The target is a DUF4440 domain-containing protein from Planococcaceae.

Target sequence: MESLHEQFLALENSHLAPAARESNFRMAEILDDEFWEFGSSGGICRRSDFDSGYALQEDDFRISRFEAKELGPEAVLTMYTLENRTTGAWSHRSSVWKKRSDGWKLFFHQGTKTDGFKKWE

Starting nanobody, numbered sequentially: EVQLVESGGGLVKPGGSLRLSCAASGFTFSVSTMAWFRQAPGKEREFVSAITRGGRTYYADSVKGRFTISRDNAKNSLYLQMNSLRAEDTAVYYCARHEGLWLPLRDTGDYYWGQGTLVTVSS

In silico complex, binder last:
């Protein structure tokens, strides 16, 4: 059995490392019907925004400083730093995952731009 | 600083052609997914076209076969060739750089926006 940390790190990586041309299938498996995101550049994205189509995301992302915390038996908060190695952009991210009858779904995501990984001391 | 500056808008008669340009700076253009959106008076901004760093292209159904998106990585420039223009193509056209984890073909995605260039199609 995977630890909470291992399980949710894998889930976060599953939507950050899209498969080749078939990412449409993986997105439908990951996003909750009530999904909501505040993007790191101020965009707001909801599950219904993908009903008219979407393009493949090809960027190479790397997670660091990953933490997962149970909020309840059917809710997990994740927090991490994200490097976009394709563009050089950095952000801090948080997600709420909710357990549904067909698995864990990404319910909420938020990104905040940062100038890079910074040690606070 | 990211900057996107559109140009090439203007007045054109129905059936005509126009080529929009977008000069990009402040980021590595060659690895970015870029897009064009448009907003007609009184309407929501809508997706027109996108091009990935690998050259894969996407088009709204309303413009397929008439519009062609392209990029020139050496010049940090994005283009939209618009042919067979119609009155309903009248809009402010925006160059956009995609920044999000998800790439919906909607203006609600995580994009950095240019200031826009006006295209008017009228007789």
């Amino acid at each position: 059995m995977e630890s909470l940390h291992e399980q949710f790190l894998a889930l976060e990586n599953s939507h950050l490392a899209p498969a080749a041309r078939e990412s449409n299938f993986r997105m439908a498996e990951i996003l909750d019907d009530e999904f909501w995101e505040f993007g790191s550049s101020g965009g707001i994205c909801r599950r219904s925004d993908f009903d008219s189509g979407y393009a493949l995301q090809e960027d190479d992302f790397r997670i660091s400083r990953f933490e997962a915390k149970e909020l309840g038996p059917e809710a997990v908060l994740t927090m991490y730093t994200l490097e976009n190695r394709t563009t050089g952009a950095w952000s801090h991210r948080s997600s709420v995952w909710k357990k549904r009858s067909d698995g864990w779904k990404l319910f909420f995501h938020q990104g905040t731009k940062t100038d890079g990984f910074k040690k606070w001391e | 600083e990211v900057q996107l500056v559109e140009s090439g808008g203007g007045l054109v008669k129905p059936g005509g052609s126009l080529r929009l340009s977008c000069a990009a700076s402040g980021f590595t253009f060659s690895v970015s997914t870029m897009a064009w959106f448009r907003q007609a008076p009184g309407k929501e901004r809508e997706f027109v076209s996108a091009i990935t760093r690998g050259g894969r292209t996407y088009y709204a159904d309303s413009v397929k076969g008439r519009f062609t998106i392209s990029r020139d990585n050496a010049k940090n420039s994005l283009y939209l060739q618009m042919n067979s223009l119609r009155a309903e193509d009248t809009a402010v056209y925006y160059c956009a750089r995609h920044e999000g984890l998800w790439l919906p073909l909607r203006d609600t995605g995580d994009y950095y926006w240019g200031q826009g260039t006006l295209v008017t199609v009228s007789s």

All structures and mutation effects here are computed predictions, not measurements.

The binder's Val31 in CDR1 rests on target Thr86 and Thr87, and its Arg56 in CDR2 on target Leu56. Does a candidate with Val31Arg and Arg56Glu hold on as well as the start? No, it is predicted to hold less well, so the start remains the current lead. No reliable pose emerges to explain why.

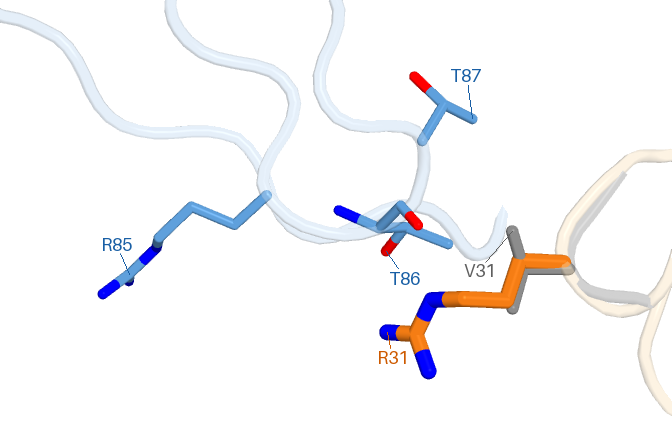
Val31Arg overlaid on the earlier pose near target Thr86 and Thr87, with the old side chain gray, the new orange and target residues blue. The close-ups each come from a single predicted structure, whose polar contacts are dashed; a bond that most other predictions lack is treated as absent in the text.

In CDR3, Glu99 touches target Ser41 and Lys113, while Leu105 lies along target Gly53 to Ala55. Is binding better after Glu99Tyr and Leu105Val? It is predicted to be worse. The pose is uncertain, and either mutation could be responsible.

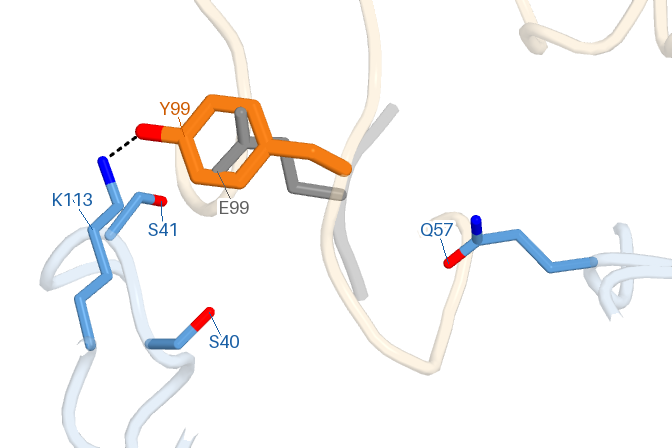
Glu99Tyr beside target Ser40, Ser41 and Lys113.

CDR3's Leu101 nestles against target Leu16, Phe61, Arg93 and His109, and its Asp110 hydrogen-bonds to the target backbone from Ser40 to Gly43. What is the verdict on Leu101Gln with Asp110Asn? Unfavorable: weaker predicted binding. There is no dependable structure, but asparagine may accept those hydrogen bonds less well than aspartate.

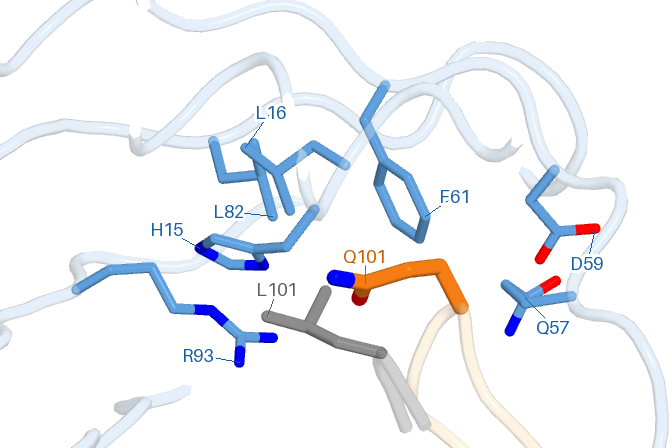
Leu101Gln overlaid on the earlier pose, near target Leu16, Phe61 and Arg93.

Thr52 in CDR2 contacts target Glu58, and Gly109 in CDR3 grazes target Gly43. Tighter or looser after Thr52Lys and Gly109Val? Looser, by prediction. The placement is unresolved, though larger side chains may crowd either site.

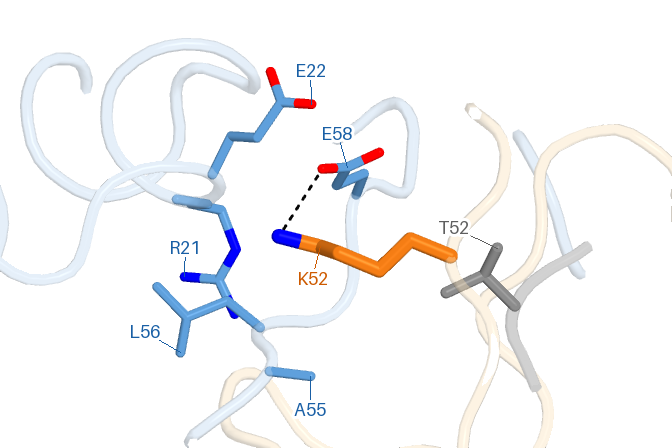
Thr52Lys near target Leu56 and Glu58.

CDR3's Leu103 rests on target Ala55, and their backbones share a hydrogen bond. Which way, if any, does Leu103Tyr move binding? Predicted binding stays about level, and the current lead is kept. Tyrosine preserves the bond and also reaches target Gln57. A contact made through the backbone plausibly tolerates different side chains.

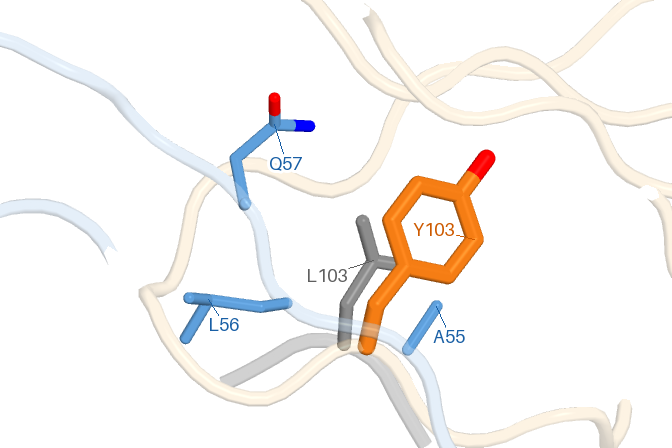
Leu103Tyr alongside target Ala55, Leu56 and Gln57.

In CDR2, Tyr58 touches target Ala55 and hydrogen-bonds to the backbone of target Leu56, while Thr52 meets target Glu58. Do Thr52Pro and Tyr58Phe leave the target more firmly bound? No, less firmly in the prediction, with no trustworthy pose. Both remove a hydroxyl and proline constrains the loop, any of which might matter.

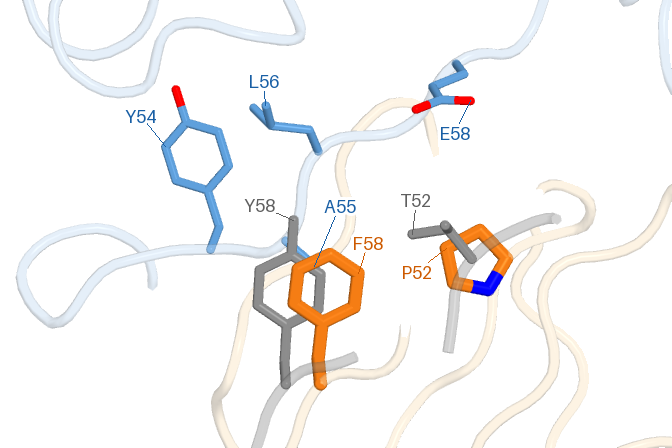
Thr52Pro and Tyr58Phe near target Ala55, Leu56 and Glu58.

The binder's Gly109 only brushes target Gly43. Does a candidate with Gly109Ser alone hold on as well as the current lead? No, its predicted hold is weaker, and its position unclear. With serine and the earlier valine pair both losing, the loop may need glycine's small size or backbone freedom here.

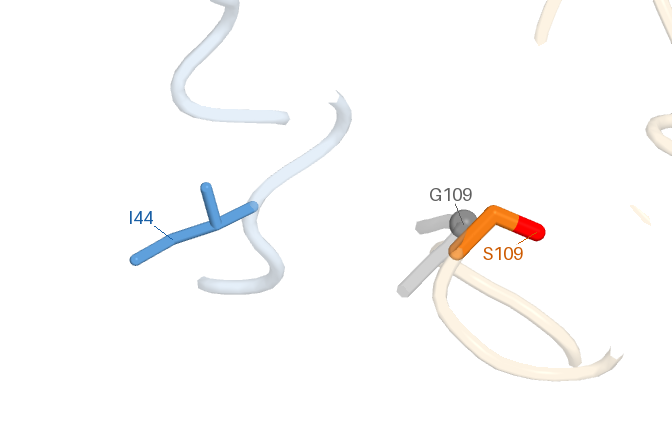
Gly109Ser beside target Ile44.

In CDR3, Pro104 sits against target Cys45, Asp49 and Phe50, and Leu101 against the patch around target Leu16. Is binding better after Leu101Trp and Pro104His? It is computed to be worse. No convincing complex results, so excess bulk and the loss of proline's rigidity are only possibilities.

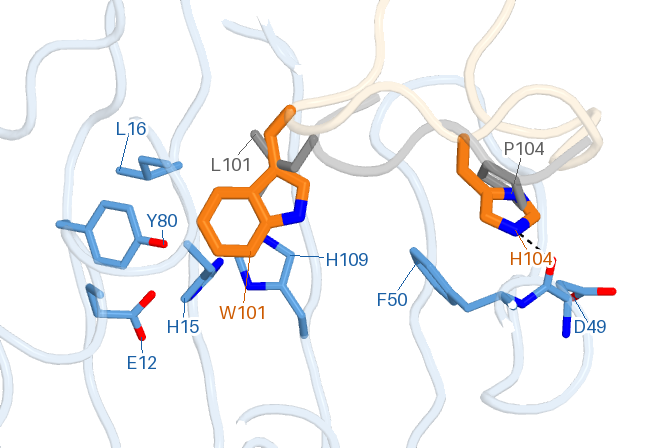
Leu101Trp and Pro104His among target Leu16, Asp49 and Phe50.

Gly54 in CDR2 scarcely reaches target Glu58. What is the verdict on Gly54Arg? Favorable: predicted binding is stronger, and this candidate becomes the current lead. Arg54 lies against that glutamate and hydrogen-bonds to it through its own backbone. A positive side chain probably suits this acidic neighbor.

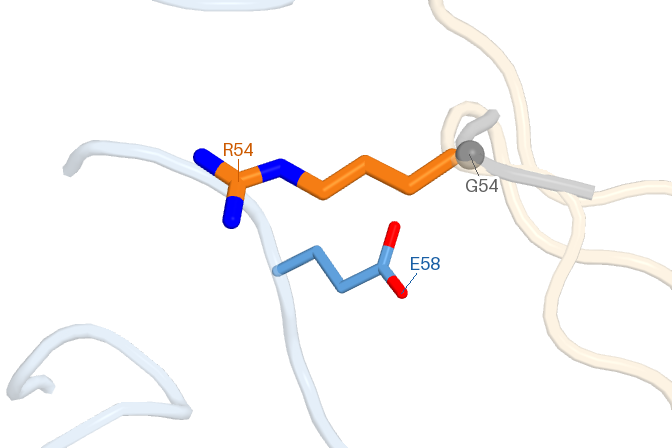
Gly54Arg beside target Glu58.

The binder's Leu101 now touches target Leu82 as well as Leu16 and Phe61, and its Leu105 meets target Gly53 and Tyr54. Tighter or looser after Leu101Glu and Leu105Phe? Far looser, the prediction says. No pose can be trusted, but placing a charge among nonpolar residues is a plausible cost.

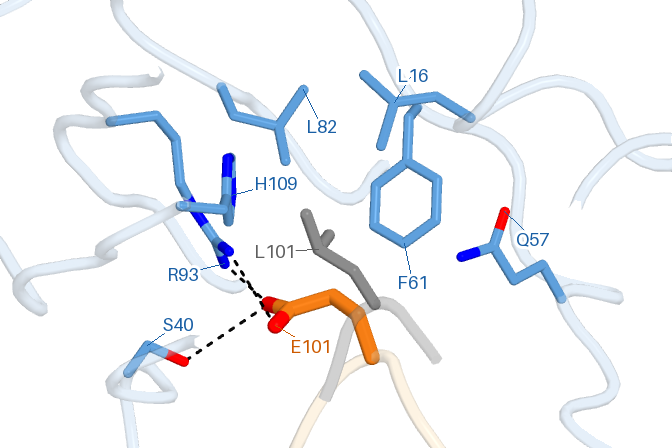
Leu101Glu among target Leu16, Phe61 and Leu82.

Binder Tyr58 hydrogen-bonds to the backbone of target Leu56, and binder Leu105 pairs backbones with target Gly53. Which way do Tyr58Val and Leu105Gln move binding? Downward, as modelled. Val58 touches target Leu56 without that bond, Gln105 only skims the surface, and binder Leu103 loses its backbone bond to target Ala55. The loops seem less well seated along this stretch.

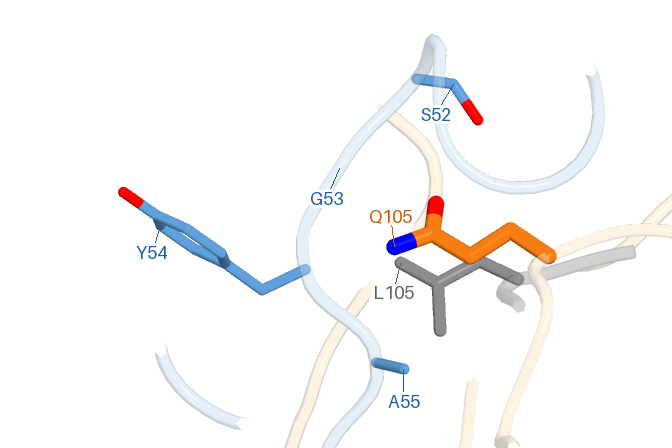
Leu105Gln near target Ser52, Gly53 and Tyr54.

Binder Leu101 occupies its largely nonpolar patch, while binder Asp110 bonds to the backbone of target Ser40, Ser41 and Gly43. Is the target held more firmly after Leu101Ile and Asp110Asn? No, less firmly by prediction. Ile101 no longer reaches target Leu82 or Arg93, and Asn110 bonds to target Glu37 instead. Losing aspartate's hydrogen bonds may contribute, though no candidate isolates that mutation.

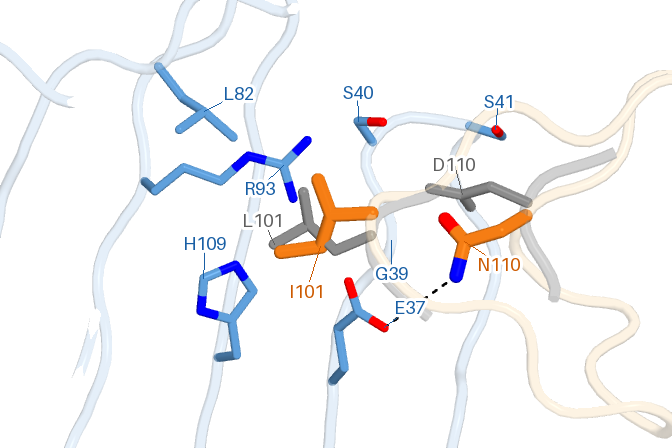
Leu101Ile and Asp110Asn near target Glu37, Ser41 and His109.

Binder Leu101 still contacts target Leu16 and Phe61, and binder Leu103 lies on target Ala55 and Gln57. Does a candidate with Leu101Ser and Leu103Val hold on as well? Yes, it is predicted to hold even better, and becomes the current lead. The pose shifts: Ser101 hydrogen-bonds to the backbone of target Leu16, touches target Pro18 and pairs backbones with target Gln57, while Val103 keeps leucine's contacts. The smaller side chains may together let the loop settle differently, so even a well-packed leucine can be replaceable.

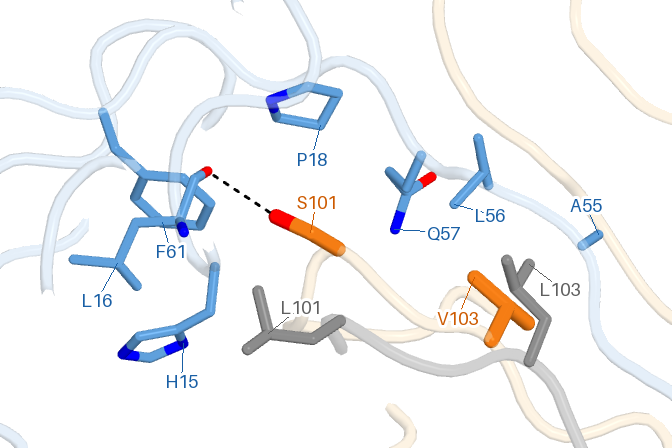
Leu101Ser and Leu103Val near target Leu16, Pro18 and Ala55, with the old binder overlaid on the new pose.

Thr33 in CDR1 now hydrogen-bonds to the backbone of target Leu56 and, through its own backbone, to target Gln57. Is binding better after Thr33Gln? It is predicted to be much worse. Gln33 keeps the second bond and touches target Ala55, but the first bond disappears, as does binder Val103's packing against that alanine. Glutamine is probably too long for threonine's job.

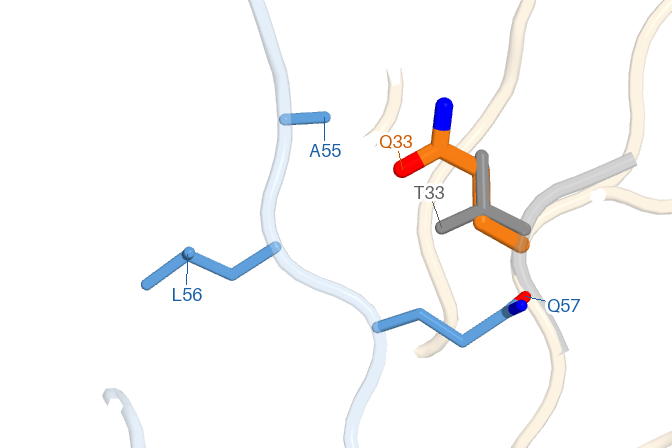
Thr33Gln beside target Ala55, Leu56 and Gln57.

In CDR2, Arg53 forms a salt bridge with target Glu58, and Tyr58 rests on target Ala55. What is the verdict on Arg53His with Tyr58Phe? Unfavorable: weaker computed binding. Both new residues still touch their partners, but the salt bridge is gone, which makes the mostly neutral histidine the likelier cause.

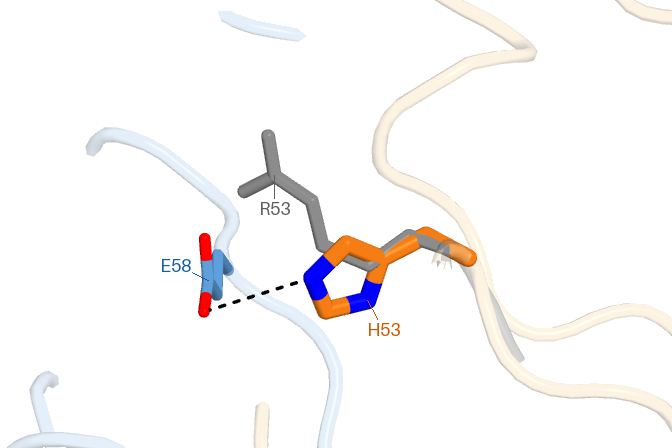
Arg53His beside target Glu58.

In CDR3, Leu105 contacts target Gly53 and Tyr54, and Arg106 touches target Asp49. Tighter or looser after Leu105Trp and Arg106Gln? Tighter in the prediction, making this the current lead. Trp105 gives up a backbone bond to target Gly53 but spreads across target Gly53, Tyr54 and Ala55, while Gln106 stays against the aspartate. The broad ring may cover this stretch better, although the two mutations' effects cannot be separated.

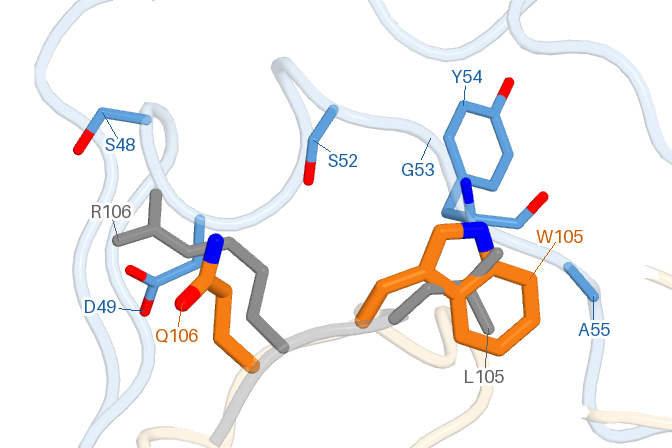
Leu105Trp and Arg106Gln near target Asp49, Gly53, Tyr54 and Ala55.

CDR3's Gly100 lightly contacts target Gln57, and its Tyr112 hydrogen-bonds to target Lys113. Which way do Gly100Gln and Tyr112Gln move binding? Sharply downward, as predicted. Without a credible pose, crowding at the glycine site and loss of the tyrosine's bond remain guesses.

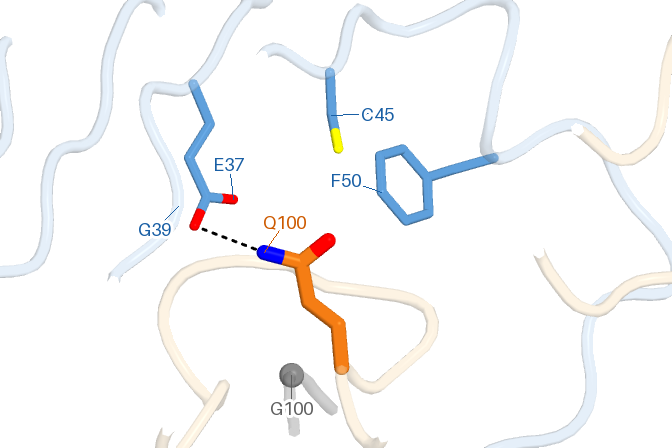
Gly100Gln near target Glu37, Cys45 and Phe50.

Binder Thr33 still bonds to target Leu56 and Gln57. Does Thr33Lys leave the target more firmly bound? No, far less firmly by prediction. The pose is unreliable, but the result echoes glutamine and suggests that long side chains fit poorly here.

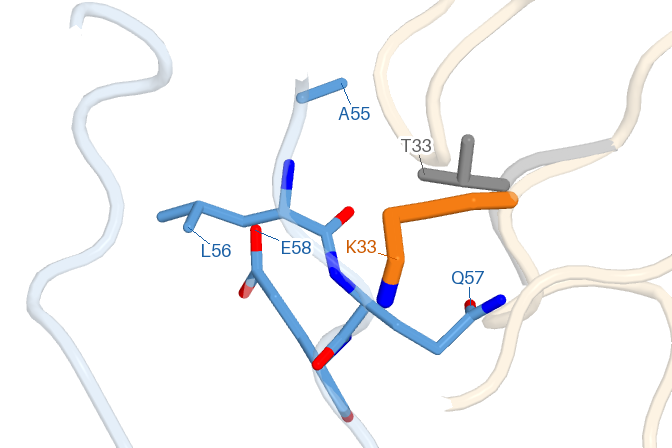
Thr33Lys overlaid on the earlier pose, beside target Leu56 and Gln57.

The best design carries Gly54Arg, Leu101Ser, Leu103Val, Leu105Trp and Arg106Gln. It is predicted to bind far better than the start, with a confidently modelled interface.

Final sequence: EVQLVESGGGLVKPGGSLRLSCAASGFTFSVSTMAWFRQAPGKEREFVSAITRRGRTYYADSVKGRFTISRDNAKNSLYLQMNSLRAEDTAVYYCARHEGSWVPWQDTGDYYWGQGTLVTVSS

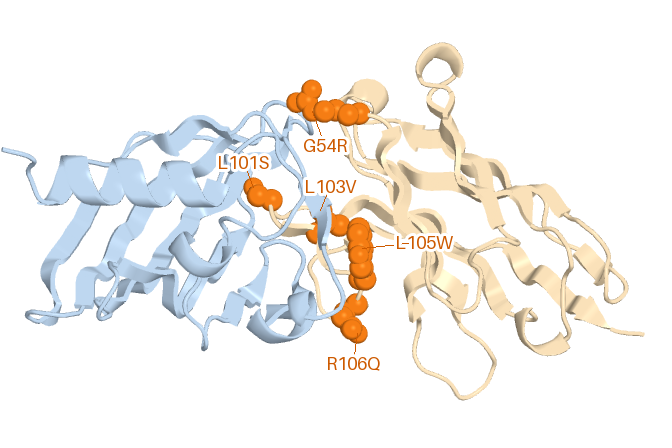
The final complex, with the target pale blue, the binder pale orange and the mutated side chains as orange spheres.

The predictions favor a binder whose CDR3 follows target Gly53 to Gln57, pairing backbones through binder positions 101 and 103. A small polar residue at 101 works together with valine at 103, and tryptophan at 105 together with glutamine at 106. Binder Trp102, never mutated, supplies a large aromatic contact with a nonpolar patch that includes target Met27, Leu31 and Phe50.

Around this core, they favor arginines at binder positions 53 and 54 facing target Glu58, a short hydrogen-bonding threonine at 33, and aspartate at 110 against the backbone of target Ser40 to Gly43. The clearest things to avoid in the binder are long side chains at 33 and replacing Gly109. With less certainty, since the evidence comes from paired mutations, the predictions also favor keeping its Thr52, Tyr58, Gly100, Pro104 and Tyr112, and avoiding a bulky or acidic residue at 101.